Fitting a minibinder to leucyl/phenylalanyl-tRNA--protein transferase

The chemical problem at this site is that aromatic and aliphatic side chains lie among polar and charged ones, so a binder has to cover greasy surface without stranding groups that need hydrogen bonds. The target is the leucyl/phenylalanyl-tRNA--protein transferase of Candidatus Marinarcus aquaticus, possibly just one domain of it, and the binder has 83 residues and three helices.

Target sequence: MQFEYALLDFKELHVSKKVQSLLDKHTFTLVKNERFEEVIQQINGYHKDSWLLPQYTQILKTLFKTPSRDFELCSFELIEKKSNQLIAGELGYCIGKTYTSLTGFFKKEAQYNNCGKLQLVMLAHYLEQHDFDLWNLGHACMSYKIDLGAKVYQREAFLKRWFKAII

Starting binder: MPDNEKGGLYGFFDAVVDILEDLKGLSEKNIETAREILDKIEDVLREIKEETDDDDEKEVIEFAIRFLQRLLPDIDERERRRR

Here is the predicted structure of the unmutated complex.
Amino acid sequence: MQFEYALLDFKELHVSKKVQSLLDKHTFTLVKNERFEEVIQQINGYHKDSWLLPQYTQILKTLFKTPSRDFELCSFELIEKKSNQLIAGELGYCIGKTYTSLTGFFKKEAQYNNCGKLQLVMLAHYLEQHDFDLWNLGHACMSYKIDLGAKVYQREAFLKRWFKAII
Amino acid sequence: MPDNEKGGLYGFFDAVVDILEDLKGLSEKNIETAREILDKIEDVLREIKEETDDDDEKEVIEFAIRFLQRLLPDIDERERRRR
Repeated sequence: MQFEYALLDFKELHVSKKVQSLLDKHTFTLVKNERFEEVIQQINGYHKDSWLLPQYTQILKTLFKTPSRDFELCSFELIEKKSNQLIAGELGYCIGKTYTSLTGFFKKEAQYNNCGKLQLVMLAHYLEQHDFDLWNLGHACMSYKIDLGAKVYQREAFLKRWFKAII
Repeated sequence: MPDNEKGGLYGFFDAVVDILEDLKGLSEKNIETAREILDKIEDVLREIKEETDDDDEKEVIEFAIRFLQRLLPDIDERERRRR
């Protein structure tokens, strides 16, 4: 049972100078659900553990292909416009007006420095534009979530907001 | 930024557990959608179980299926008894 949650309120989003510079160049675009299988493959290559058992990822594929009325499994893809390459991405799910991140990847090559953070910032913009109430970034133990502007909520406070947002 | 959190085997299990916990929460507002999603997950697990020759994997999958069936136990149990 999880006790602490990293939640982002979109008004509190922090965009570093380096990420703002990338945004201003318009080199990348964020798309949704366009390269789900490639996102899965990149995540499996990015994390060196046993996600290489593709039969268990079939659960995620089934959920992606069959959205239900208040639940949608999603992928988000950061694409470099000129090369059409997938640079960063993630899997997550929507319930009502909530979005929860599951797992993701980003390319570590020097030419794509800060593109992982760029993907998160562009996702925050997407969620705000589509009237989401909150982004649940999951466990609060990772500093990049706080650097993005997320705040730590105790389970009781999180659940109060979450149940209100899933209506 | 660090890139290895929530990855690999433990990342996959955490992701599934996170989805299941939120489905239990969703069931308080929309039991039919939550049950529908749980049924899809169970169906995939049963397909994997039938395709594998590994007895240890079968045992783990059986445990996961029993966990799913009990995630909404009072409501699901009553519905099955009425059918």

All the structures and binding outcomes here come from computation, and none has been measured. Each step makes one or two replacements in the baseline, meaning the best binder so far.

Step 1. Aspartate 22 goes to tyrosine and leucine 23 to histidine, both in helix 1. The aspartate hydrogen-bonds to target Tyr93 and rests against Trp162, while the leucine touches target Phe71. This variant is predicted to bind less avidly than the baseline. No reliable pose emerges, and either the lost carboxylate or the more polar neighbor for Phe71 could be responsible.

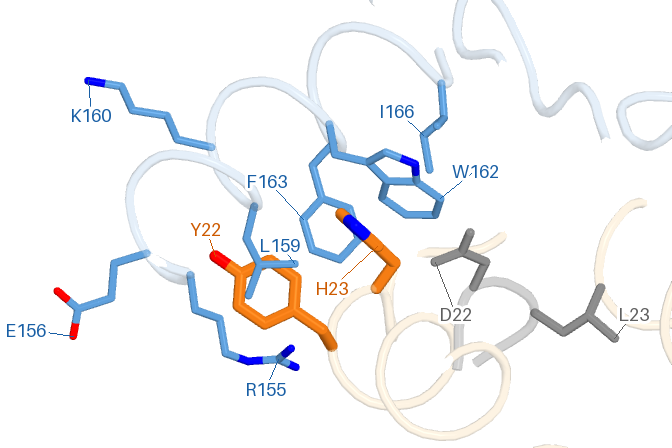
Aspartate 22 to tyrosine and leucine 23 to histidine, overlaid on the earlier pose, with old side chains gray, new ones orange, and target residues including Leu159, Trp162 and Phe163 blue. Only one of the repeated predictions is pictured each time, with dashes for its possible hydrogen bonds; the text goes by what most predictions agree on, which may be fewer bonds.

Step 2. Glycine 7 goes to lysine and isoleucine 19 to aspartate. The glycine, in the opening loop, grazes target Asp49 and Trp51; the isoleucine, in helix 1, sits against target Phe71, Tyr93 and Leu102. The predicted outcome is a loss of affinity. The binder's placement is uncertain, but burying a carboxylate among those hydrophobic groups is a plausible cost.

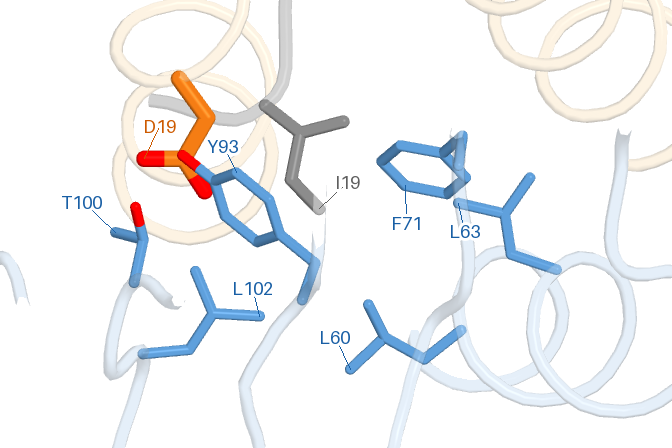
Isoleucine 19 to aspartate, overlaid on the earlier pose near target Phe71, Tyr93 and Leu102.

Step 3. Glycine 7 goes to isoleucine and leucine 26 to alanine. The glycine skims target Asp49 and Trp51, and the leucine, in helix 1, leans on target Asp70. Incorporating both is predicted to reduce affinity. With no dependable pose, a stiffer loop and a smaller contact surface both remain possible causes.

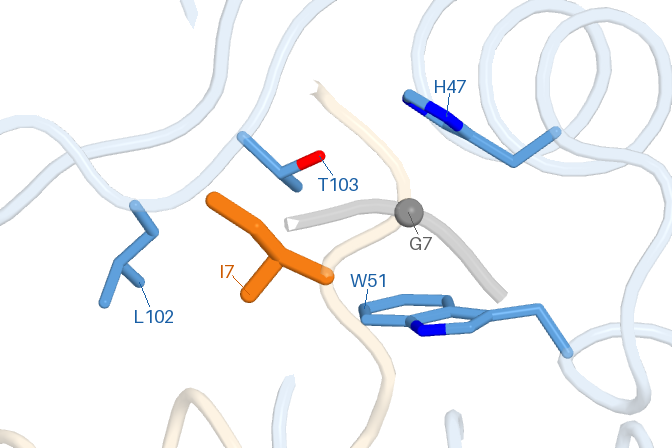
Glycine 7 to isoleucine, overlaid on the earlier pose near target His47 and Trp51.

Step 4. Leucine 26 goes to alanine alone, shortening the side chain that meets target Asp70. With this replacement, the binder is expected to bind worse. It has no convincing pose either, which suggests that the leucine's bulk helps seat helix 1.

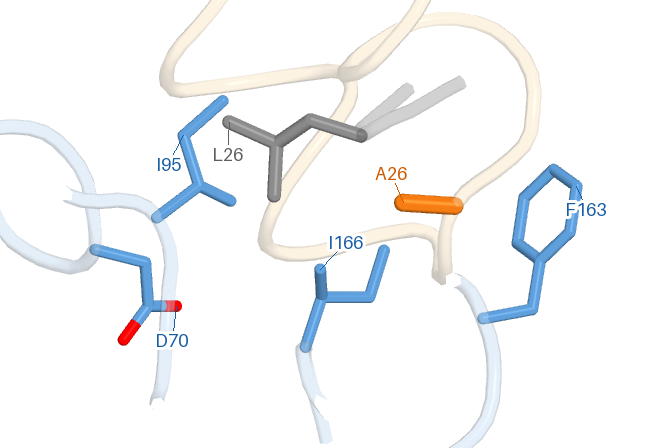
Leucine 26 to alanine, overlaid on the earlier pose near target Asp70 and Ile95.

Step 5. Glycine 8 goes to aspartate in the opening loop, where the glycine only brushes target Asp49, Ser50 and Trp51. The variant is predicted to bind more avidly than the baseline, and it is carried forward. Binder Phe13 now reaches target Trp51, but Asp8 itself holds no lasting contact. The benefit may be indirect, perhaps through a less flexible loop.

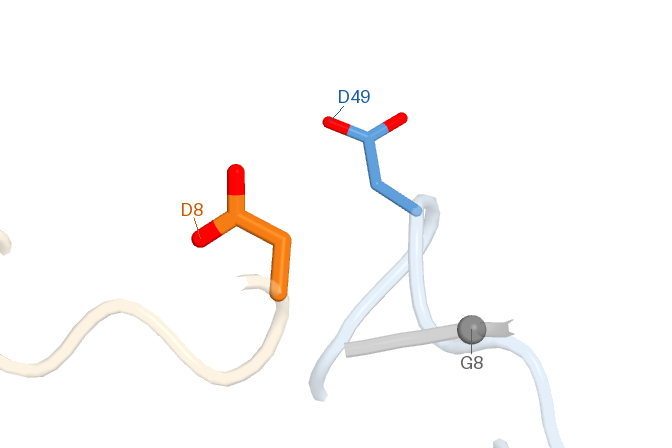
Glycine 8 to aspartate near target Asp49, with the old binder overlaid on the new pose.

Step 6. Lysine 29 goes to arginine at the end of helix 1, where the lysine lies against target Ile166. The prediction is a large loss of affinity. No trustworthy pose is found, so contacts cannot explain why a replacement that keeps the charge costs so much.

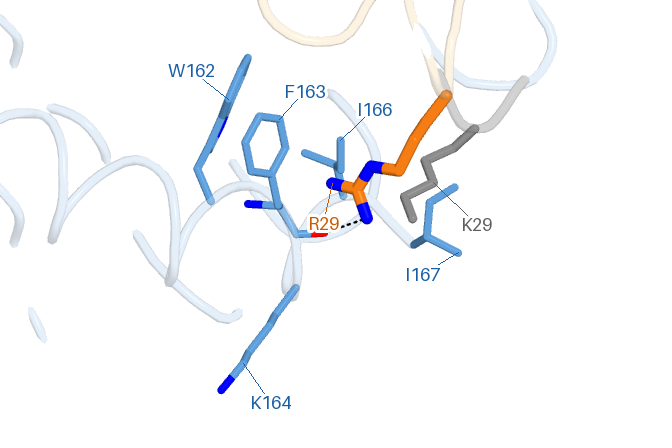
Lysine 29 to arginine, with target Phe163, Ile166 and Ile167.

Step 7. Lysine 29 to arginine comes with threonine 33 to serine. The lysine touches target Ile166, and the threonine, in helix 2, hardly reaches target Ser68, Asp70 and Phe71. Incorporating the pair is predicted to boost affinity, and both join the baseline. Binder Arg29 lies against target Phe163 and Ile166, while binder Ser33 hydrogen-bonds to target Asp70. Comparison with step 6 credits the serine, at least alongside arginine; shedding a methyl group may let the hydroxyl approach the carboxylate.

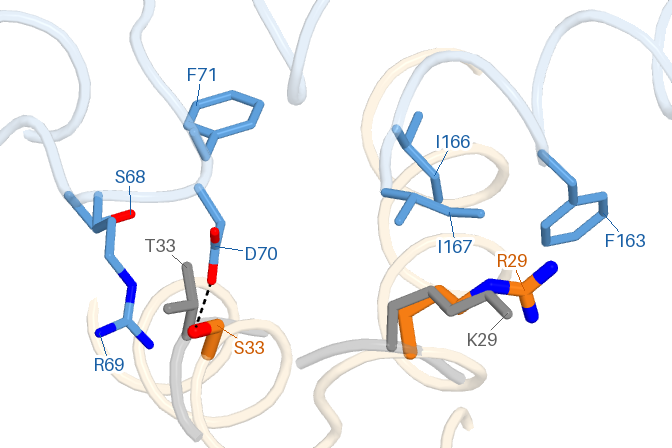
Lysine 29 to arginine and threonine 33 to serine, with target Asp70, Phe163 and Ile166.

Step 8. Glutamate 28, which rests on target Phe163 from helix 1, goes to leucine. If this replacement is made, the binder is expected to bind worse. Leucine still touches the ring, but binder Arg29 loses it, and binder Asp3 and Tyr10 lose their packing against target Phe106 and His139, respectively. The extra hydrophobicity apparently fails to offset these disturbances.

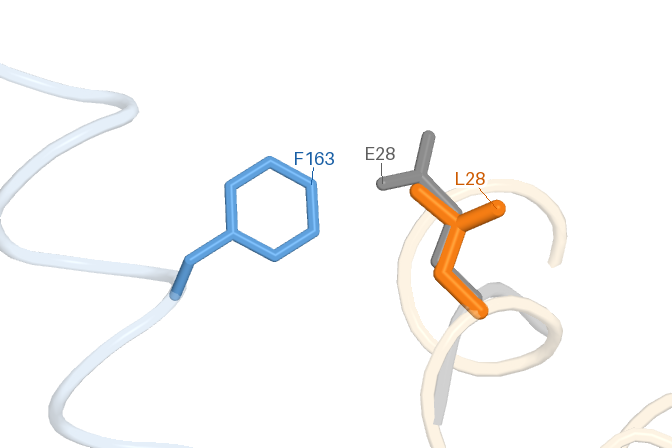
Glutamate 28 to leucine, with target Phe163.

Step 9. Aspartate 8 goes to glutamine and isoleucine 37 to threonine. The aspartate has no persistent partner, and the isoleucine, in helix 2, meets target Phe71. This variant is expected to bind less avidly than the baseline. Binder Gln8 hydrogen-bonds to the backbone of target Lys48 and Ser50, and binder Thr37 to target Ser68. However, the pose shifts and binder Asp3, Glu5 and Tyr10 lose packing contacts, which may outweigh the new bonds.

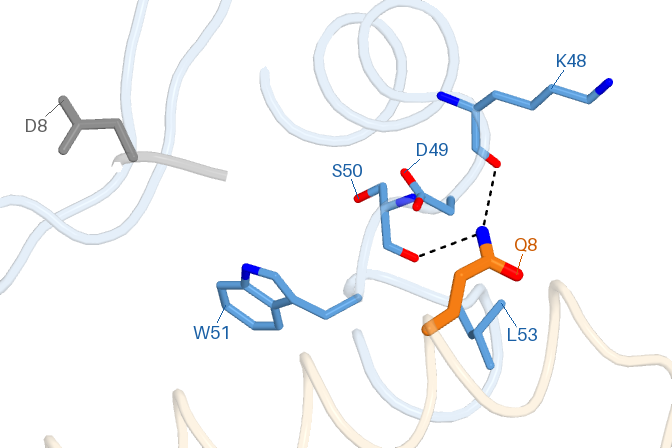
Aspartate 8 to glutamine near target Lys48, Asp49 and Ser50, with the old binder overlaid on the new pose.

Step 10. Leucine 26 goes to glycine and isoleucine 37 to threonine; the old side chains touch target Asp70 and Phe71, respectively. The computed outcome is a large loss of affinity. The binder cannot be placed with confidence. Both replacements remove nonpolar surface, and glycine may also loosen helix 1.

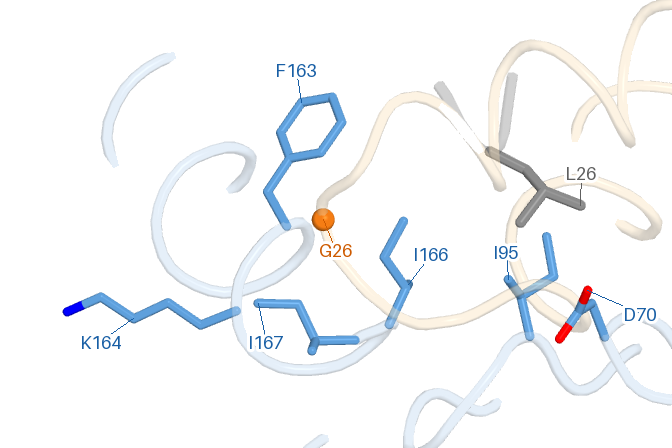
Leucine 26 to glycine, overlaid on the earlier pose near target Asp70, Ile95 and Phe163.

Step 11. Glutamate 5 goes to isoleucine in the loop, and tyrosine 10 to phenylalanine in helix 1. The glutamate touches target Met142; the tyrosine hydrogen-bonds to target His139 and has a backbone hydrogen bond with target Trp51. Incorporating both is predicted to reduce affinity sharply. No clear pose remains. Losing the tyrosine hydroxyl could matter, but its effect cannot be separated from the isoleucine's.

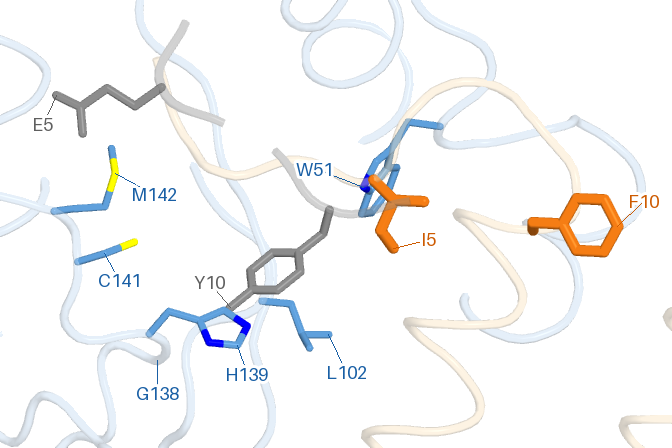
Tyrosine 10 to phenylalanine and glutamate 5 to isoleucine, overlaid on the earlier pose near target Trp51, His139 and Met142.

Step 12. Serine 33 goes to aspartate and isoleucine 37 to phenylalanine. The serine hydrogen-bonds to target Asp70, and the isoleucine adjoins target Phe71. With these replacements, the binder is expected to bind far worse. The pose is unresolved, though repulsion between carboxylates and crowding by the new ring are both reasonable suspects.

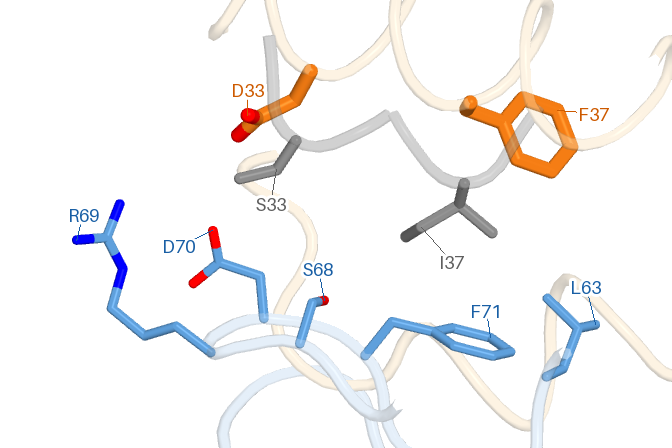
Isoleucine 37 to phenylalanine and serine 33 to aspartate, overlaid on the earlier pose near target Asp70 and Phe71.

Step 13. Glycine 25 goes to leucine in helix 1, and isoleucine 48 to phenylalanine in helix 2. The glycine scarcely meets target Trp162, Phe163 and Ile166; the isoleucine contacts target Gln55 and Tyr56. The variant is predicted to bind more avidly, and it becomes the baseline. Binder Leu25 nestles against target Leu159, Trp162 and Phe163, and binder Phe48 covers target Pro54, Gln55 and Gln58. The pose shifts, moving binder Phe12 from target Tyr56 and Ile59 to Ile43 and Leu53. Added burial probably helps, though neither replacement can take the credit alone.

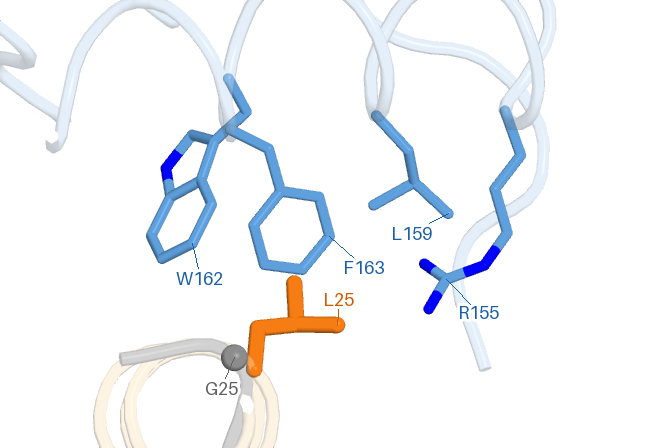
Glycine 25 to leucine, with target Leu159, Trp162 and Phe163.

Step 14. Isoleucine 37, still against target Phe71, goes to threonine alone. The prediction is a loss of affinity. Threonine keeps that contact and hydrogen-bonds to target Ser68, but binder Phe12, Lys40 and Glu57 lose their packing with target Leu53, Leu63 and Trp51, respectively. A hydroxyl must give up water to form such a bond, so it may be poor compensation for lost nonpolar bulk.

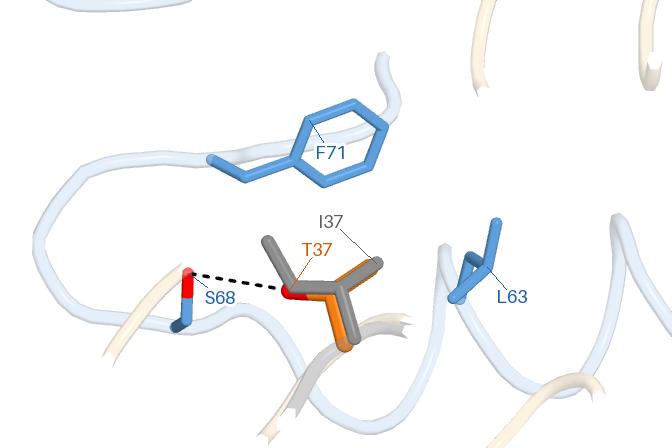
Isoleucine 37 to threonine, with target Leu63, Ser68 and Phe71.

Step 15. Leucine 20 goes to valine and aspartate 22 to leucine in helix 1. Position 20 has no regular target contact, while the aspartate hydrogen-bonds to target Tyr93 and touches Trp162. Incorporating the pair is predicted to reduce affinity greatly. There is no credible pose. As in step 1, the carboxylate's loss may contribute, but valine could also weaken the helix.

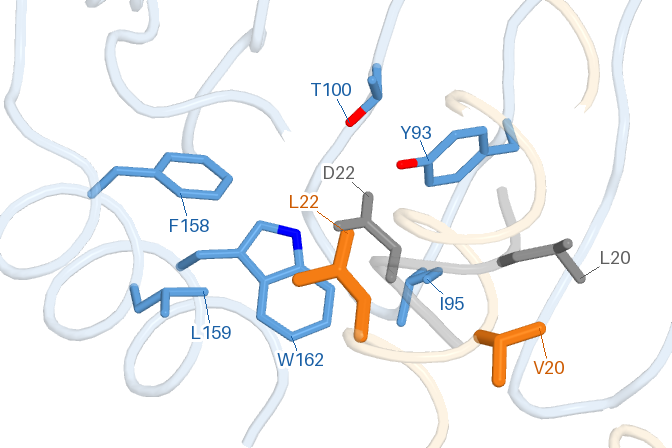
Aspartate 22 to leucine and leucine 20 to valine, with target Tyr93, Ile95 and Trp162.

Step 16. Serine 33, the hydrogen-bond partner of target Asp70, goes to tyrosine. If this replacement is made, the binder is expected to bind far worse. No settled pose is found. Tyrosine also has a hydroxyl, but carries it on a long ring that probably cannot fit beside this target loop.

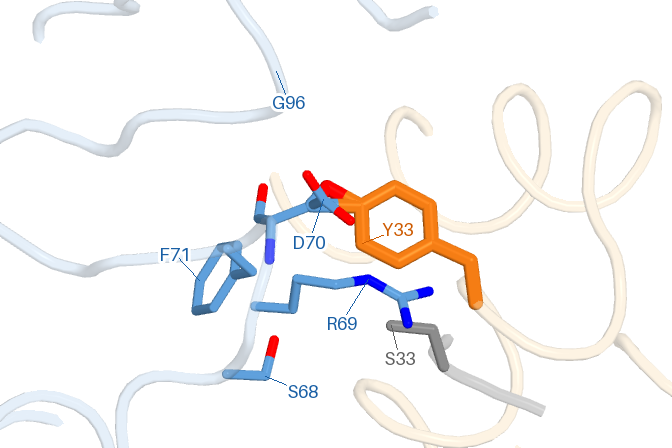
Serine 33 to tyrosine, with target Ser68, Asp70 and Phe71.

Step 17. Aspartate 8 to glutamine and isoleucine 37 to threonine are made on the current baseline. Here the aspartate has a backbone hydrogen bond with target His47, and the isoleucine touches target Phe71. The variant is predicted to bind much less avidly. Binder Gln8 trades that bond for contact with target Asp49 and Leu53, and binder Thr37 bonds to target Ser68. The pose shifts, taking binder Phe12 off target Ile43 and Leu53. The drop exceeds that in step 14, suggesting that glutamine adds its own cost.

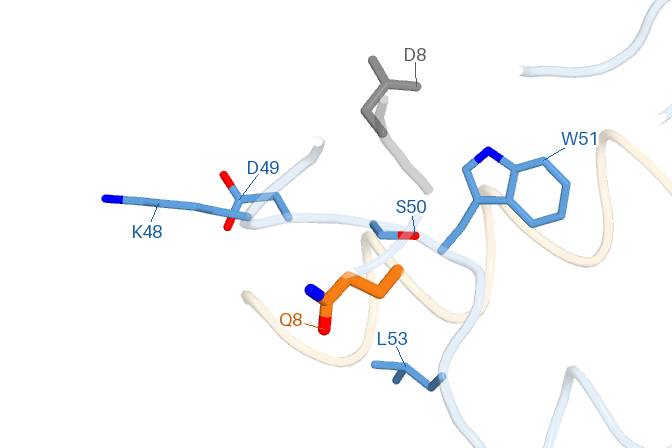
Aspartate 8 to glutamine near target Asp49, Trp51 and Leu53, with the old binder overlaid on the new pose.

Step 18. Glycine 7 goes to tryptophan and leucine 25 to isoleucine. The glycine has a backbone hydrogen bond with target His47, and the leucine meets target Leu159, Trp162 and Phe163. The modelled outcome is a large loss of affinity. Isoleucine keeps the same partners, but the tryptophan lacks the bond and merely grazes target Trp51 in a shifted pose. That points toward the loop, although a beta-branched residue in helix 1 could also hurt.

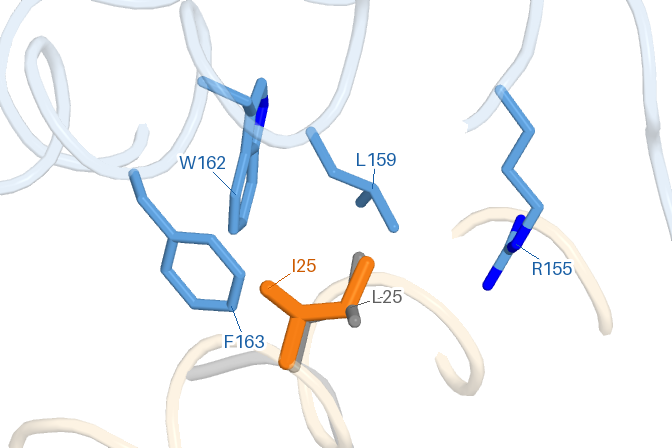
Leucine 25 to isoleucine, with target Leu159, Trp162 and Phe163.

The best design is the one from step 13, which is predicted to bind far better than the start and has a confidently modelled interface. It carries glycine 8 to aspartate, glycine 25 to leucine, lysine 29 to arginine, threonine 33 to serine and isoleucine 48 to phenylalanine.

Final binder: MPDNEKGDLYGFFDAVVDILEDLKLLSERNIESAREILDKIEDVLREFKEETDDDDEKEVIEFAIRFLQRLLPDIDERERRRR

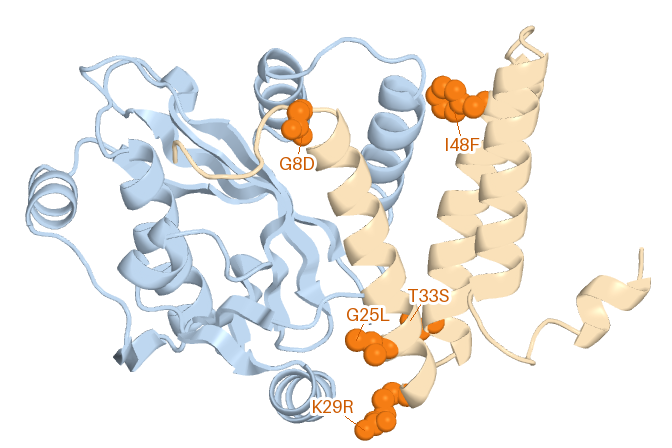
The final complex, with the target pale blue, the binder pale orange and side chains that differ from the start as orange spheres.

So what does this target want? The predictions favor a broad nonpolar face on helices 1 and 2. On helix 1, binder Phe12 meets target Ile43, Leu53 and Leu60; binder Ile19 meets target Phe71, Tyr93 and Leu102; and binder Leu25 and Arg29 cover the patch around target Phe163, with a full-sized leucine at position 26. On helix 2, binder Ile37 meets target Phe71, while binder Ile41, Val44 and Phe48 follow the target helix from Pro54 to Leu63. Support for positions 12, 41 and 44 comes from modelled contacts alone.

Among polar groups, the predictions favor a small hydroxyl at binder position 33 for target Asp70 and, less certainly, aspartate at 22 for target Tyr93. Binder Gly7 and Asp8 suit the loop that forms backbone hydrogen bonds with target His47, and binder Arg29 is favored only in company with Ser33.

They argue against shrinking position 26, placing tyrosine at 33, or using leucine at 28 or threonine at 37. Paired replacements also cast doubt on bulk at 7 and on carboxylates at 19 or 33. A new hydrogen bond or a greasier side chain is not enough by itself to raise predicted affinity, so judge each by what happens across the whole interface.